The target was a DUF306 domain-containing protein from Rhodobacterales.

Target sequence: MKFLLASLAFALSLSACQKDETISGVSGPDDQWLLVRMNDVPVETPITLTFPETGRLAGQAPCNSYFGEQTAPLPWFETGAVGATRRACPEMELEGRYFKAFSEMSMIERKGDTLLLSNDSGGELEYRLQ

Starting antibody Fv, numbered sequentially along each chain: VH: QVQLVQSGAEVKKPGESVKVSCKASGYTFRMPLAHWVRQAPGQGLEWMGWIFTFNGSAQYNEKFKGRVTITADKSTSTAYMELSSLRSEDTAVYYCARSAPSLDYWGQGTTVTVSS VL: DIQMTQSPSSLSASVGDRVTITCKASQNIDKYLAWYQQKPGKAPKLLISSNNKLQSGVPSRFSGSGSGTDFTLTISSLQPEDFATYFCQQSYSIPFTFGQGTKVEIK

Predicted starting complex, target first:
Amino acid sequence: MKFLLASLAFALSLSACQKDETISGVSGPDDQWLLVRMNDVPVETPITLTFPETGRLAGQAPCNSYFGEQTAPLPWFETGAVGATRRACPEMELEGRYFKAFSEMSMIERKGDTLLLSNDSGGELEYRLQ
Amino acid sequence: QVQLVQSGAEVKKPGESVKVSCKASGYTFRMPLAHWVRQAPGQGLEWMGWIFTFNGSAQYNEKFKGRVTITADKSTSTAYMELSSLRSEDTAVYYCARSAPSLDYWGQGTTVTVSS
Amino acid sequence: DIQMTQSPSSLSASVGDRVTITCKASQNIDKYLAWYQQKPGKAPKLLISSNNKLQSGVPSRFSGSGSGTDFTLTISSLQPEDFATYFCQQSYSIPFTFGQGTKVEIK
């Protein structure tokens, strides 16, 4: 009797994961996004973003790799805690500006080879598919 | 201080079209994602669609697909909704709203009356 | 489409009463639920976003709770200006859908 209840609970958990309403439903694990613009400013330093599986994001900032959750359904962009490695490098100020801008984004859209993060204050992060 | 200002009330006959405008009023207020929602007399709210204003990409409630067109003019910070082949059931107040993740600013509404 | 069902359709209450309005989604919408207040002749006003995030300028007597499929708006001490219709709305999946509304009447 106890095993039947556990099996039912497990089955309910599996059915809740059938549909991918997040960005990973339209950006697969092999898609790597290269940042090309932060607001009105072109970005020359390589900064990347990926969505390796449902509910996850990862990338490379100027100095550090970073990772976090992205469980918001489209068109919303809402990260939980973003973890990063802790290396210093000459581009630390750019990295700090990137993470700050990244944390302020509330919307995400893919159209073809362009990914745009944006917010209600006019902030934008534009990426191109590599 | 920031407002969404919609065009005025419209009286239409069945079979006609209506185009409602929604302009972000104030400084450089941006409306990166604009929504249209309607409310028929004595009824609840009904989401019609949205548009991403930076590239004109629109998504529609399938109920209205084929009759509704949502557009935007980024240079004037204005979104538009056009509803064609009007019927008496389209009599409603039409609202624009800005987004995320909830509709935080609403226009004042535009009453569209469809009568013979 | 995700159906949103509010209860009750209407209620009457006295100033100072605690009022609760429930909203049920036909499927799991996580926390992507908003509450709006609409007074006669006015556009809806956002009260609560993401289930429990009170909007700036909204009195603290309003609160939201729940997750998944069952959500509640609470007015801890009803005021005369709270006479309005209240709507829930899911923003988890398009088409975004609203509950049918709850009319709150002050006695």
């Amino acid at each position: 009797m106890k095993f039947l209840l556990a099996s039912l609970a497990f089955a309910l958990s599996l059915s809740a994961c059938q549909k991918d309403e997040t960005i990973s439903g339209v950006s697969g694990p092999d898609d790597q996004w290269l940042l090309v613009r932060m607001n009105d400013v072109p970005v020359e330093t390589p900064i990347t973003l990926t969505f390796p599986e449902t509910g996850r994001l990862a990338g490379q900032a100027p100095c550090n790799s970073y990772f976090g959750e992205q469980t918001a359904p489209l068109p919303w962009f809402e990260t939980g805690a973003v973890g990063a490695t802790r290396r210093a490098c000459p581009e630390m100020e750019l990295e700090g500006r990137y993470f700050k801008a990244f944390s302020e984004m509330s919307m995400i859209e893919r159209k073809g080879d362009t990914l745009l993060l944006s917010n209600d204050s006019g902030g934008e992060l534009e990426y191109r598919l590599q | 201080q920031v407002q969404l200002v919609q065009s005025g009330a419209e009286v239409k006959k069945p079979g006609e079209s209506v185009k409602v405008s929604c302009k972000a009023s104030g400084y450089t207020f941006r409306m990166p994602l604009a929504h249209w929602v309607r409310q028929a007399p004595g009824q609840g709210l009904e989401w019609m669609g949205w548009i991403f204003t930076f590239n004109g990409s629109a998504q529609y409630n399938e109920k209205f697909k084929g009759r509704v067109t949502i557009t935007a003019d980024k240079s004037t910070s204005t979104a538009y909704m056009e509803l064609s082949s009007l019927r008496s059931e389209d009599t409603a107040v039409y609202y624009c709203a800005r987004s995320a993740p909830s509709l935080d600013y609403w226009g004042q509404g535009t009453t569209v009356t469809v009568s013979s | 489409d995700i159906q949103m069902t509010q209860s009750p359709s209407s209620l009457s209450a006295s100033v100072g009463d605690r009022v609760t309005i429930t909203c049920k989604a036909s499927q799991n919408i996580d926390k992507y639920l908003a509450w709006y207040q609409q007074k006669p002749g006015k556009a809806p006003k956002l009260l609560i976003s993401s289930n429990n995030k009170l909007q700036s300028g909204v009195p603290s007597r309003f609160s939201g709770s729940g997750s998944g499929t069952d959500f509640t708006l609470t007015i801890s001490s009803l005021q005369p200006e709270d006479f309005a219709t209240y709507f829930c709305q899911q923003s988890y999946s398009i088409p975004f859908t609203f509950g049918q509304g709850t009319k709150v009447e002050i006695k």

All structures and binding effects described here are model predictions, and experiments might show something different.

## Round 1: heavy position 99

Heavy Ser99→Gly, in CDR-H3, was computed to be unfavorable, and the starting design remained the baseline. The serine had rested against target Trp76, whereas the glycine variant could not be placed on the target with confidence. Glycine removes the side chain and frees the backbone, so a looser loop was a possible cause.

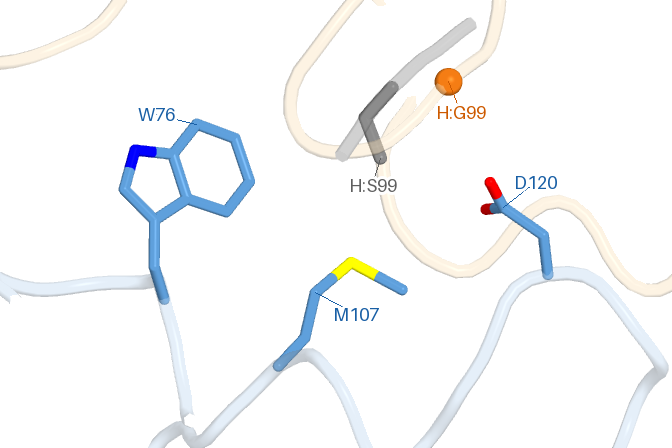
Heavy Ser99→Gly near target Trp76, Met107 and Asp120, with the old side chain in gray, the new one in orange and target residues in blue. Throughout, dashed lines are the polar contacts of just the one model drawn; a bond that most other predictions lack is treated as absent in the text.

## Round 2: heavy positions 31 and 104

Heavy Met31→Leu in CDR-H1 and heavy Asp104→Ile in CDR-H3 together gave a design that was superior by the score, and both were carried forward. Heavy Met31 had made no consistent contact, while the leucine packed against target Asp120. Heavy Asp104 had held a negative charge near that same aspartate, and the neutral isoleucine only grazed it.

Elsewhere, target Trp76 gained a hydrogen bond from light Ser91 but lost contact with heavy Leu33 and light Phe96. Relief of charge repulsion was a plausible contributor, although neither replacement was tested alone.

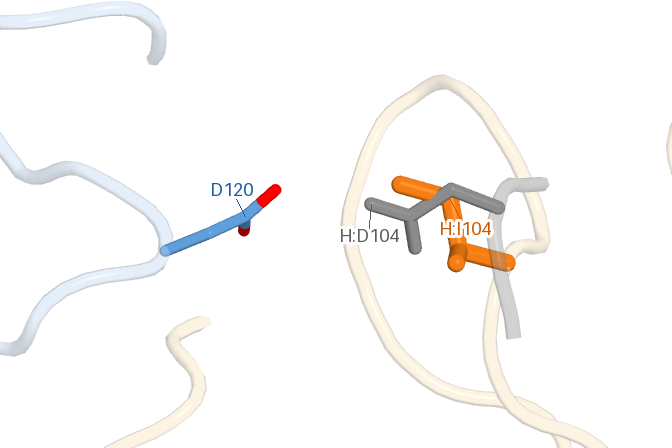
Heavy Asp104→Ile beside target Asp120.

## Round 3: heavy position 55 and light position 91

The pairing of heavy Asn55→Asp in CDR-H2 with light Ser91→Phe in CDR-L3 was far inferior by the score and was discarded. In the baseline, heavy Asn55 lay against target Lys111 and hydrogen-bonded to it through its own backbone. Light Ser91 touched target Trp76 and bonded to it through both backbone and side chain.

The variant yielded no reliable binding geometry. Phenylalanine lacks the hydroxyl and may have crowded the tryptophan, while aspartate may have been repelled by target Glu109, but the two effects could not be separated.

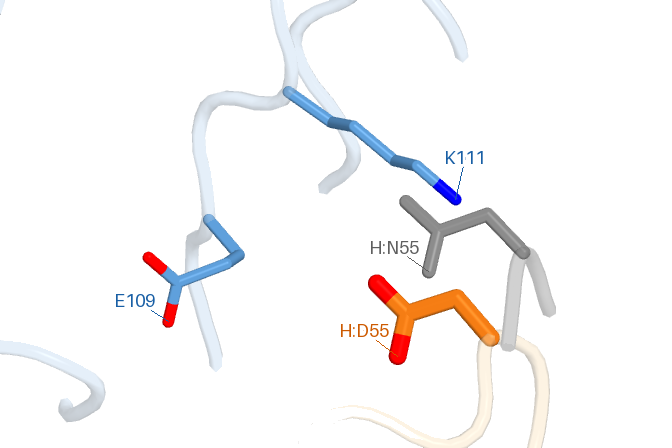
Heavy Asn55→Asp with target Glu109 and Lys111.

## Round 4: heavy position 101

Heavy Pro101→Arg, in CDR-H3, was computed to be favorable and entered the baseline. Proline had offered only packing against target Trp76. Arginine kept that contact, formed a salt bridge with target Glu78 and made a backbone hydrogen bond to target Asp120. The site probably suited it because its long side chain can pass an aromatic ring to reach a carboxylate, and its backbone has the NH that proline lacks.

The antibody also shifted on the target. Heavy Trp50 met target Trp76, and heavy Arg30 met target Asn39 and Glu124. Light Lys31 gave up its salt bridge to target Glu78, and light Tyr32 left target Ala72 and Pro73.

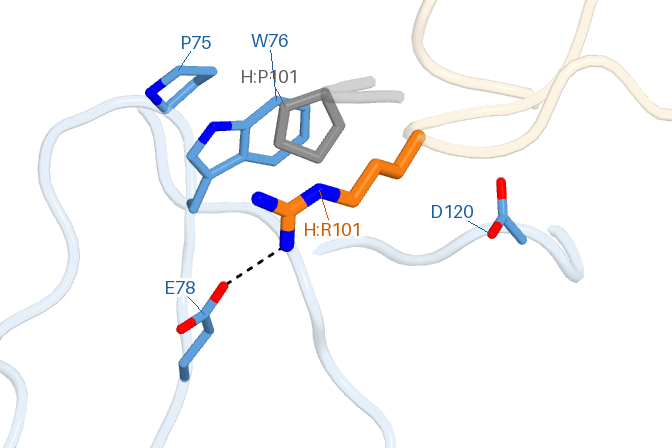
Heavy Pro101→Arg among target Pro75, Trp76, Glu78 and Asp120.

## Round 5: heavy positions 30 and 33

Two CDR-H1 replacements, heavy Arg30→Gln and heavy Leu33→Tyr, were jointly computed to be strongly unfavorable, leaving the baseline unchanged. Although close to the positive target Arg37, heavy Arg30 had formed a salt bridge with target Asp40, bonded to the backbone of target Gly122 and packed against target Asn39 and Glu124. Heavy Leu33 had sat against target Met107.

No dependable complex was predicted for the variant. Glutamine cannot form the salt bridge, and tyrosine may have been too large for the space leucine filled; either could have been responsible.

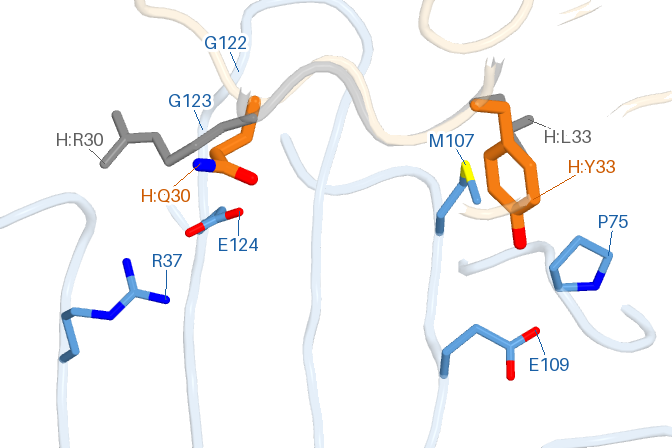
Heavy Arg30→Gln and Leu33→Tyr, laid onto the earlier design's pose, with target Arg37, Pro75, Met107, Gly122 and Glu124.

## Round 6: heavy position 101

With heavy Arg101→Gln, the design was far inferior by the score, so arginine stayed. The arginine had linked target Trp76, Glu78 and Asp120, whereas the glutamine variant had no trustworthy placement from which to read contacts. Glutamine is shorter and neutral, which suggested that polarity alone could not stand in for arginine's reach and charge.

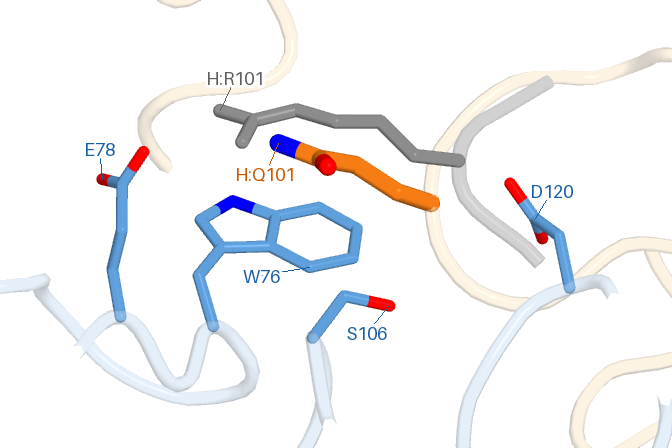
Heavy Arg101→Gln with target Trp76, Glu78, Ser106 and Asp120.

## Round 7: heavy position 54

Heavy Phe54→Tyr, in CDR-H2, was inferior by the score and was not kept. Phenylalanine had lain across target Glu109, Lys111, Thr114 and Leu116, but tyrosine retained only the threonine and leucine contacts. Even charged residues offer nonpolar surface along their side chains, and the added hydroxyl may have moved the ring off that surface.

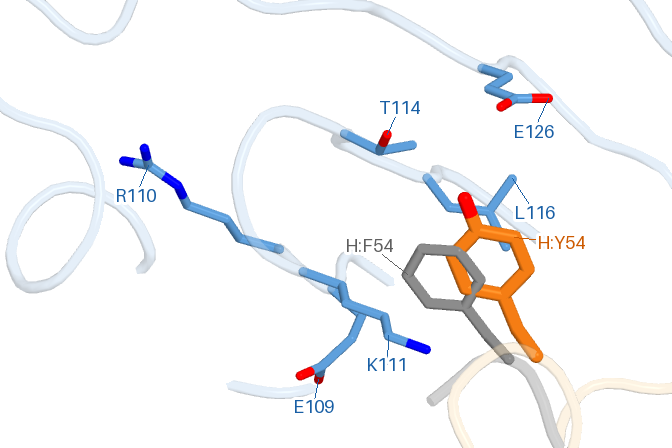
Heavy Phe54→Tyr near target Glu109, Lys111, Thr114 and Leu116.

## Round 8: heavy position 52

Heavy Phe52→Leu, also in CDR-H2, was computed to be strongly favorable and set a new baseline. Leucine touched the same target residues as phenylalanine, namely Pro75, Met107 and Glu109, so its own contacts did not explain the gain.

Nearby, heavy Leu33 regained target Trp76 and heavy Phe29 reached target Gly122. Heavy Arg30 lost target Asn39 and Asp40, and heavy Asn55 no longer packed against target Lys111. The smaller hydrophobic side chain may have let the surrounding loops settle more comfortably.

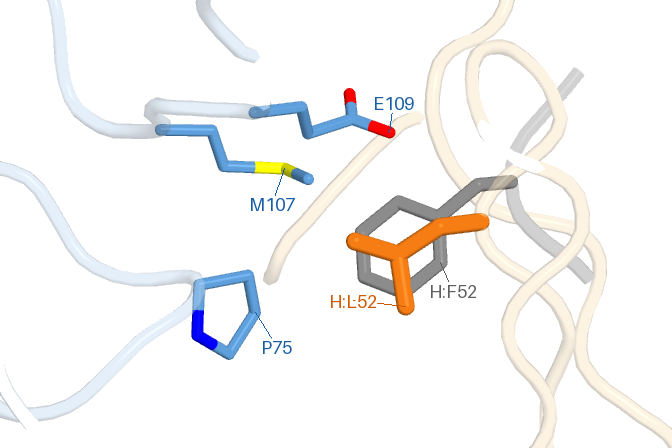
Heavy Phe52→Leu against target Pro75, Met107 and Glu109.

## Round 9: heavy position 101

The heavy Arg101→Lys variant was far inferior by the score, and the baseline stood. Lysine preserved the packing against target Trp76 and the salt bridge with target Glu78, but lost the backbone hydrogen bond to target Asp120. Heavy Ser102 also lost its backbone bond to that aspartate, and heavy Ser99 switched from the aspartate's backbone to its side chain.

Positive charge was therefore insufficient. Arginine's broad guanidinium group may have held CDR-H3 in a position that allowed the neighboring bonds to form.

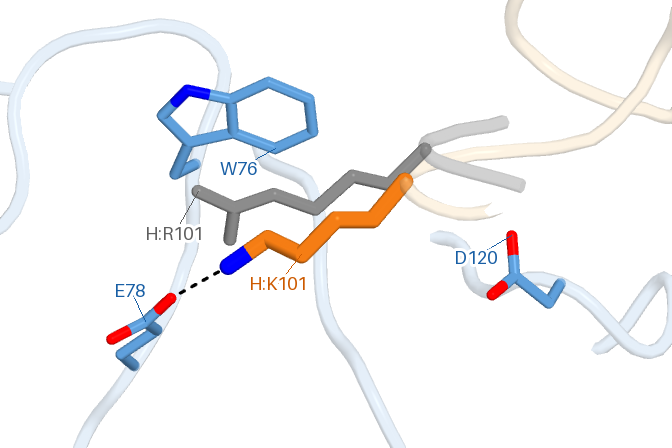
Heavy Arg101→Lys with target Trp76, Glu78 and Asp120.

## Round 10: heavy position 102

In CDR-H3, heavy Ser102→Asn was computed to be highly unfavorable and was dropped. Both residues hydrogen-bonded to target Asp120 through backbone and side chain, and asparagine added packing against it. Heavy Arg30 recovered its salt bridge to target Asp40, while heavy Phe29 left target Gly122. These contacts did not account for so large a penalty, though the bigger side chain may have strained a closely fitted loop.

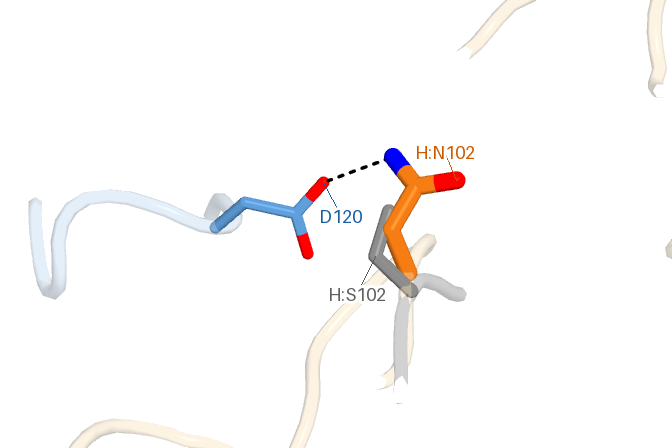
Heavy Ser102→Asn next to target Asp120.

## Round 11: heavy positions 33 and 101

Combining heavy Leu33→Met with heavy Arg101→Met left the design far inferior by the score, and neither was retained. At heavy position 33, methionine kept target Met107 but lost target Trp76. At heavy position 101, it packed against target Pro75 and Trp76, without the salt bridge to target Glu78 or the backbone bond to target Asp120.

Heavy Ser99 also ceased to pack against that aspartate. The loss of polar contacts fitted the earlier preference for arginine, but the share due to each replacement was unresolved.

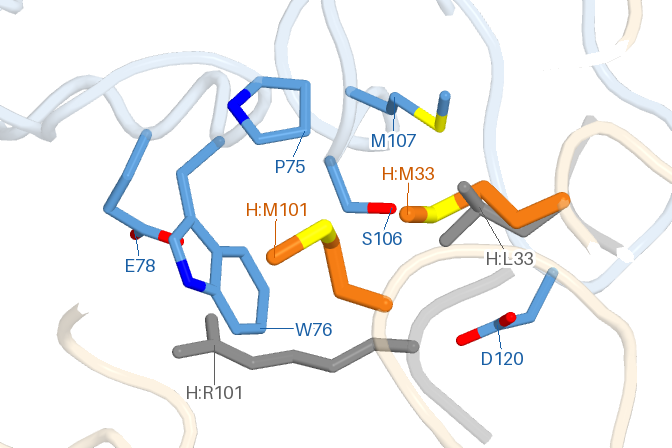
Heavy Arg101→Met and Leu33→Met with target Pro75, Trp76, Glu78, Met107 and Asp120.

## Round 12: heavy position 32

Heavy Pro32→Asp, in CDR-H1, was computed to be unfavorable, so proline remained. Proline had packed against target Met107, which the aspartate scarcely reached. Heavy Arg30 gained a salt bridge to target Glu126, but heavy Ser99 and Ala100 lost their packing against target Asp120. A carboxylate is a poor partner for methionine, and removing the rigid proline may also have disturbed the adjacent loops.

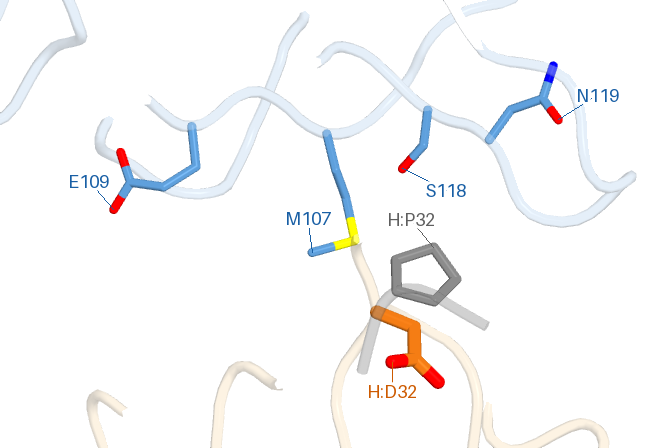
Heavy Pro32→Asp near target Met107, Glu109, Ser118 and Asn119.

## Round 13: heavy position 32

By the score, heavy Pro32→Tyr was far inferior to the baseline, which was kept. Proline had fitted against target Met107, whereas the tyrosine variant's position on the target was too uncertain to assign contacts. Taken with the aspartate result, this suggested a site suited to a compact, nonpolar and conformationally restricted residue.

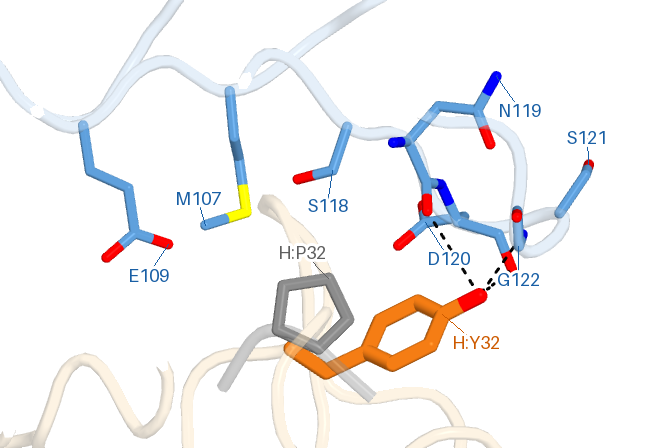
Heavy Pro32→Tyr with target Met107, Glu109 and the stretch from Ser118 to Gly122.

## Round 14: heavy position 104

Heavy Ile104→Asn was computed to be unfavorable and was not adopted. In this baseline, isoleucine packed against target Asp120, while asparagine only brushed it. Heavy Ser99 also lost its packing on that aspartate and its bond to the aspartate's backbone, although heavy Leu31 gained a contact there. Because isoleucine and asparagine are both neutral, the comparison suggested that isoleucine contributed shape or nonpolar bulk beyond simply lacking a negative charge.

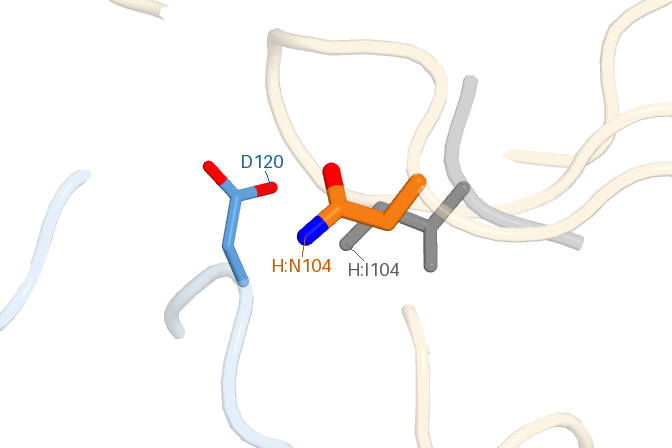
Heavy Ile104→Asn beside target Asp120.

## Round 15: heavy position 54

The replacement heavy Phe54→His was far inferior by the score, and phenylalanine was retained. Histidine still touched target Glu109, Lys111 and Leu116, but not Thr114. Heavy Arg30 gained contacts with target Asn39, Asp40 and Gly122, while heavy Phe29 lost the glycine. These changes hardly explained the size of the penalty. As with tyrosine, a more polar ring appeared to suit this patch less well.

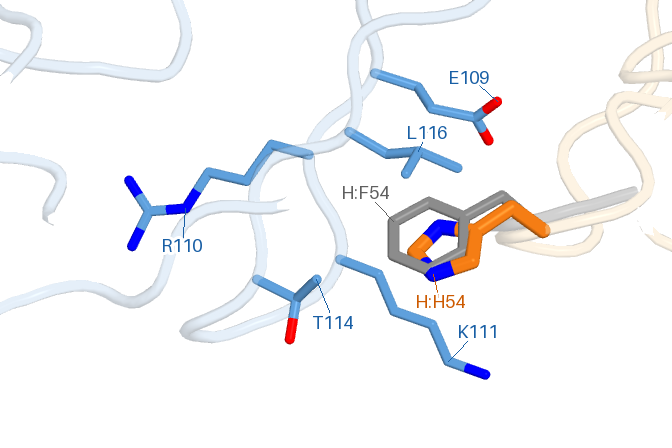
Heavy Phe54→His near target Glu109, Lys111, Thr114 and Leu116.

## Round 16: heavy position 55

Heavy Asn55→Thr, in CDR-H2, was superior by the score and joined the baseline. By this stage, asparagine made only glancing contact with target Glu109, Arg110 and Lys111. Threonine both hydrogen-bonded to and packed against target Glu109, probably because its short, branched side chain presents a hydroxyl and a methyl group together.

The backbone of heavy Phe54 also gained a hydrogen bond to target Lys111. Heavy Arg30 restored its salt bridge with target Asp40, while heavy Phe29 moved off target Gly122.

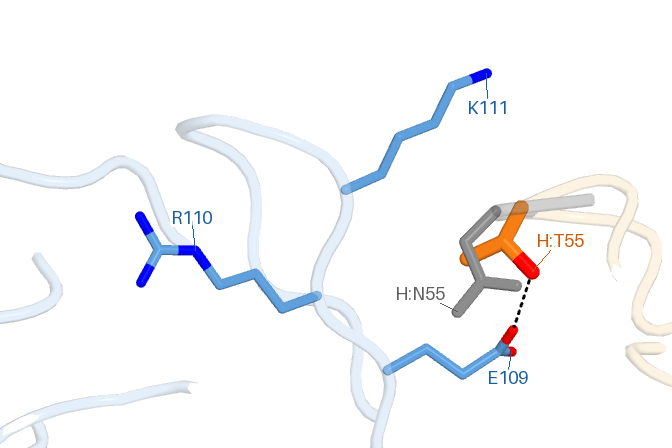
Heavy Asn55→Thr with target Glu109, Arg110 and Lys111.

## The resulting design

The best design carried heavy Met31→Leu, Phe52→Leu, Asn55→Thr, Pro101→Arg and Asp104→Ile, with an unaltered light chain. It was far superior to the starting design by the score, and its interface was predicted with confidence.

Final sequence: VH: QVQLVQSGAEVKKPGESVKVSCKASGYTFRLPLAHWVRQAPGQGLEWMGWILTFTGSAQYNEKFKGRVTITADKSTSTAYMELSSLRSEDTAVYYCARSARSLIYWGQGTTVTVSS VL: DIQMTQSPSSLSASVGDRVTITCKASQNIDKYLAWYQQKPGKAPKLLISSNNKLQSGVPSRFSGSGSGTDFTLTISSLQPEDFATYFCQQSYSIPFTFGQGTKVEIK

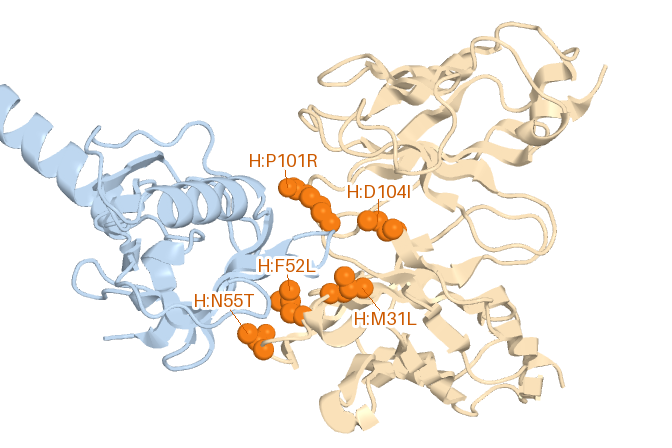
The whole final complex, with the target in pale blue, the antibody in pale orange and side chains that differ from the start as orange spheres.

## What the predictions favored

The predictions favored a CDR-H3 that spanned target Trp76, Glu78 and Asp120. Heavy Arg101 engaged all of them and was preferred to proline, glutamine and lysine. Around target Asp120, the preferred residues were small serines at heavy positions 99 and 102 and a nonpolar isoleucine at heavy position 104.

Against target Pro75, Trp76 and Met107, the modelled interface used nonpolar side chains: compact heavy Pro32, aliphatic heavy Leu33 and Leu52, and the untested heavy Trp50 and light Phe96. Along the target strands bearing Glu109, Lys111, Thr114 and Leu116, the predictions favored a plain phenyl ring at heavy position 54 and threonine at heavy position 55. Heavy Arg30 supplied a salt bridge to target Asp40, though its contribution was never isolated.

For predicted binding, the changes to avoid were glycine at heavy 99, a larger amide at heavy 102, asparagine at heavy 104, polar rings at heavy 54, and acidic or bulky residues at heavy 32. Matching a residue's charge or keeping its hydrogen bonds did not guarantee a good result, and the predictions appeared to favor side chains that also fitted the site in size and shape.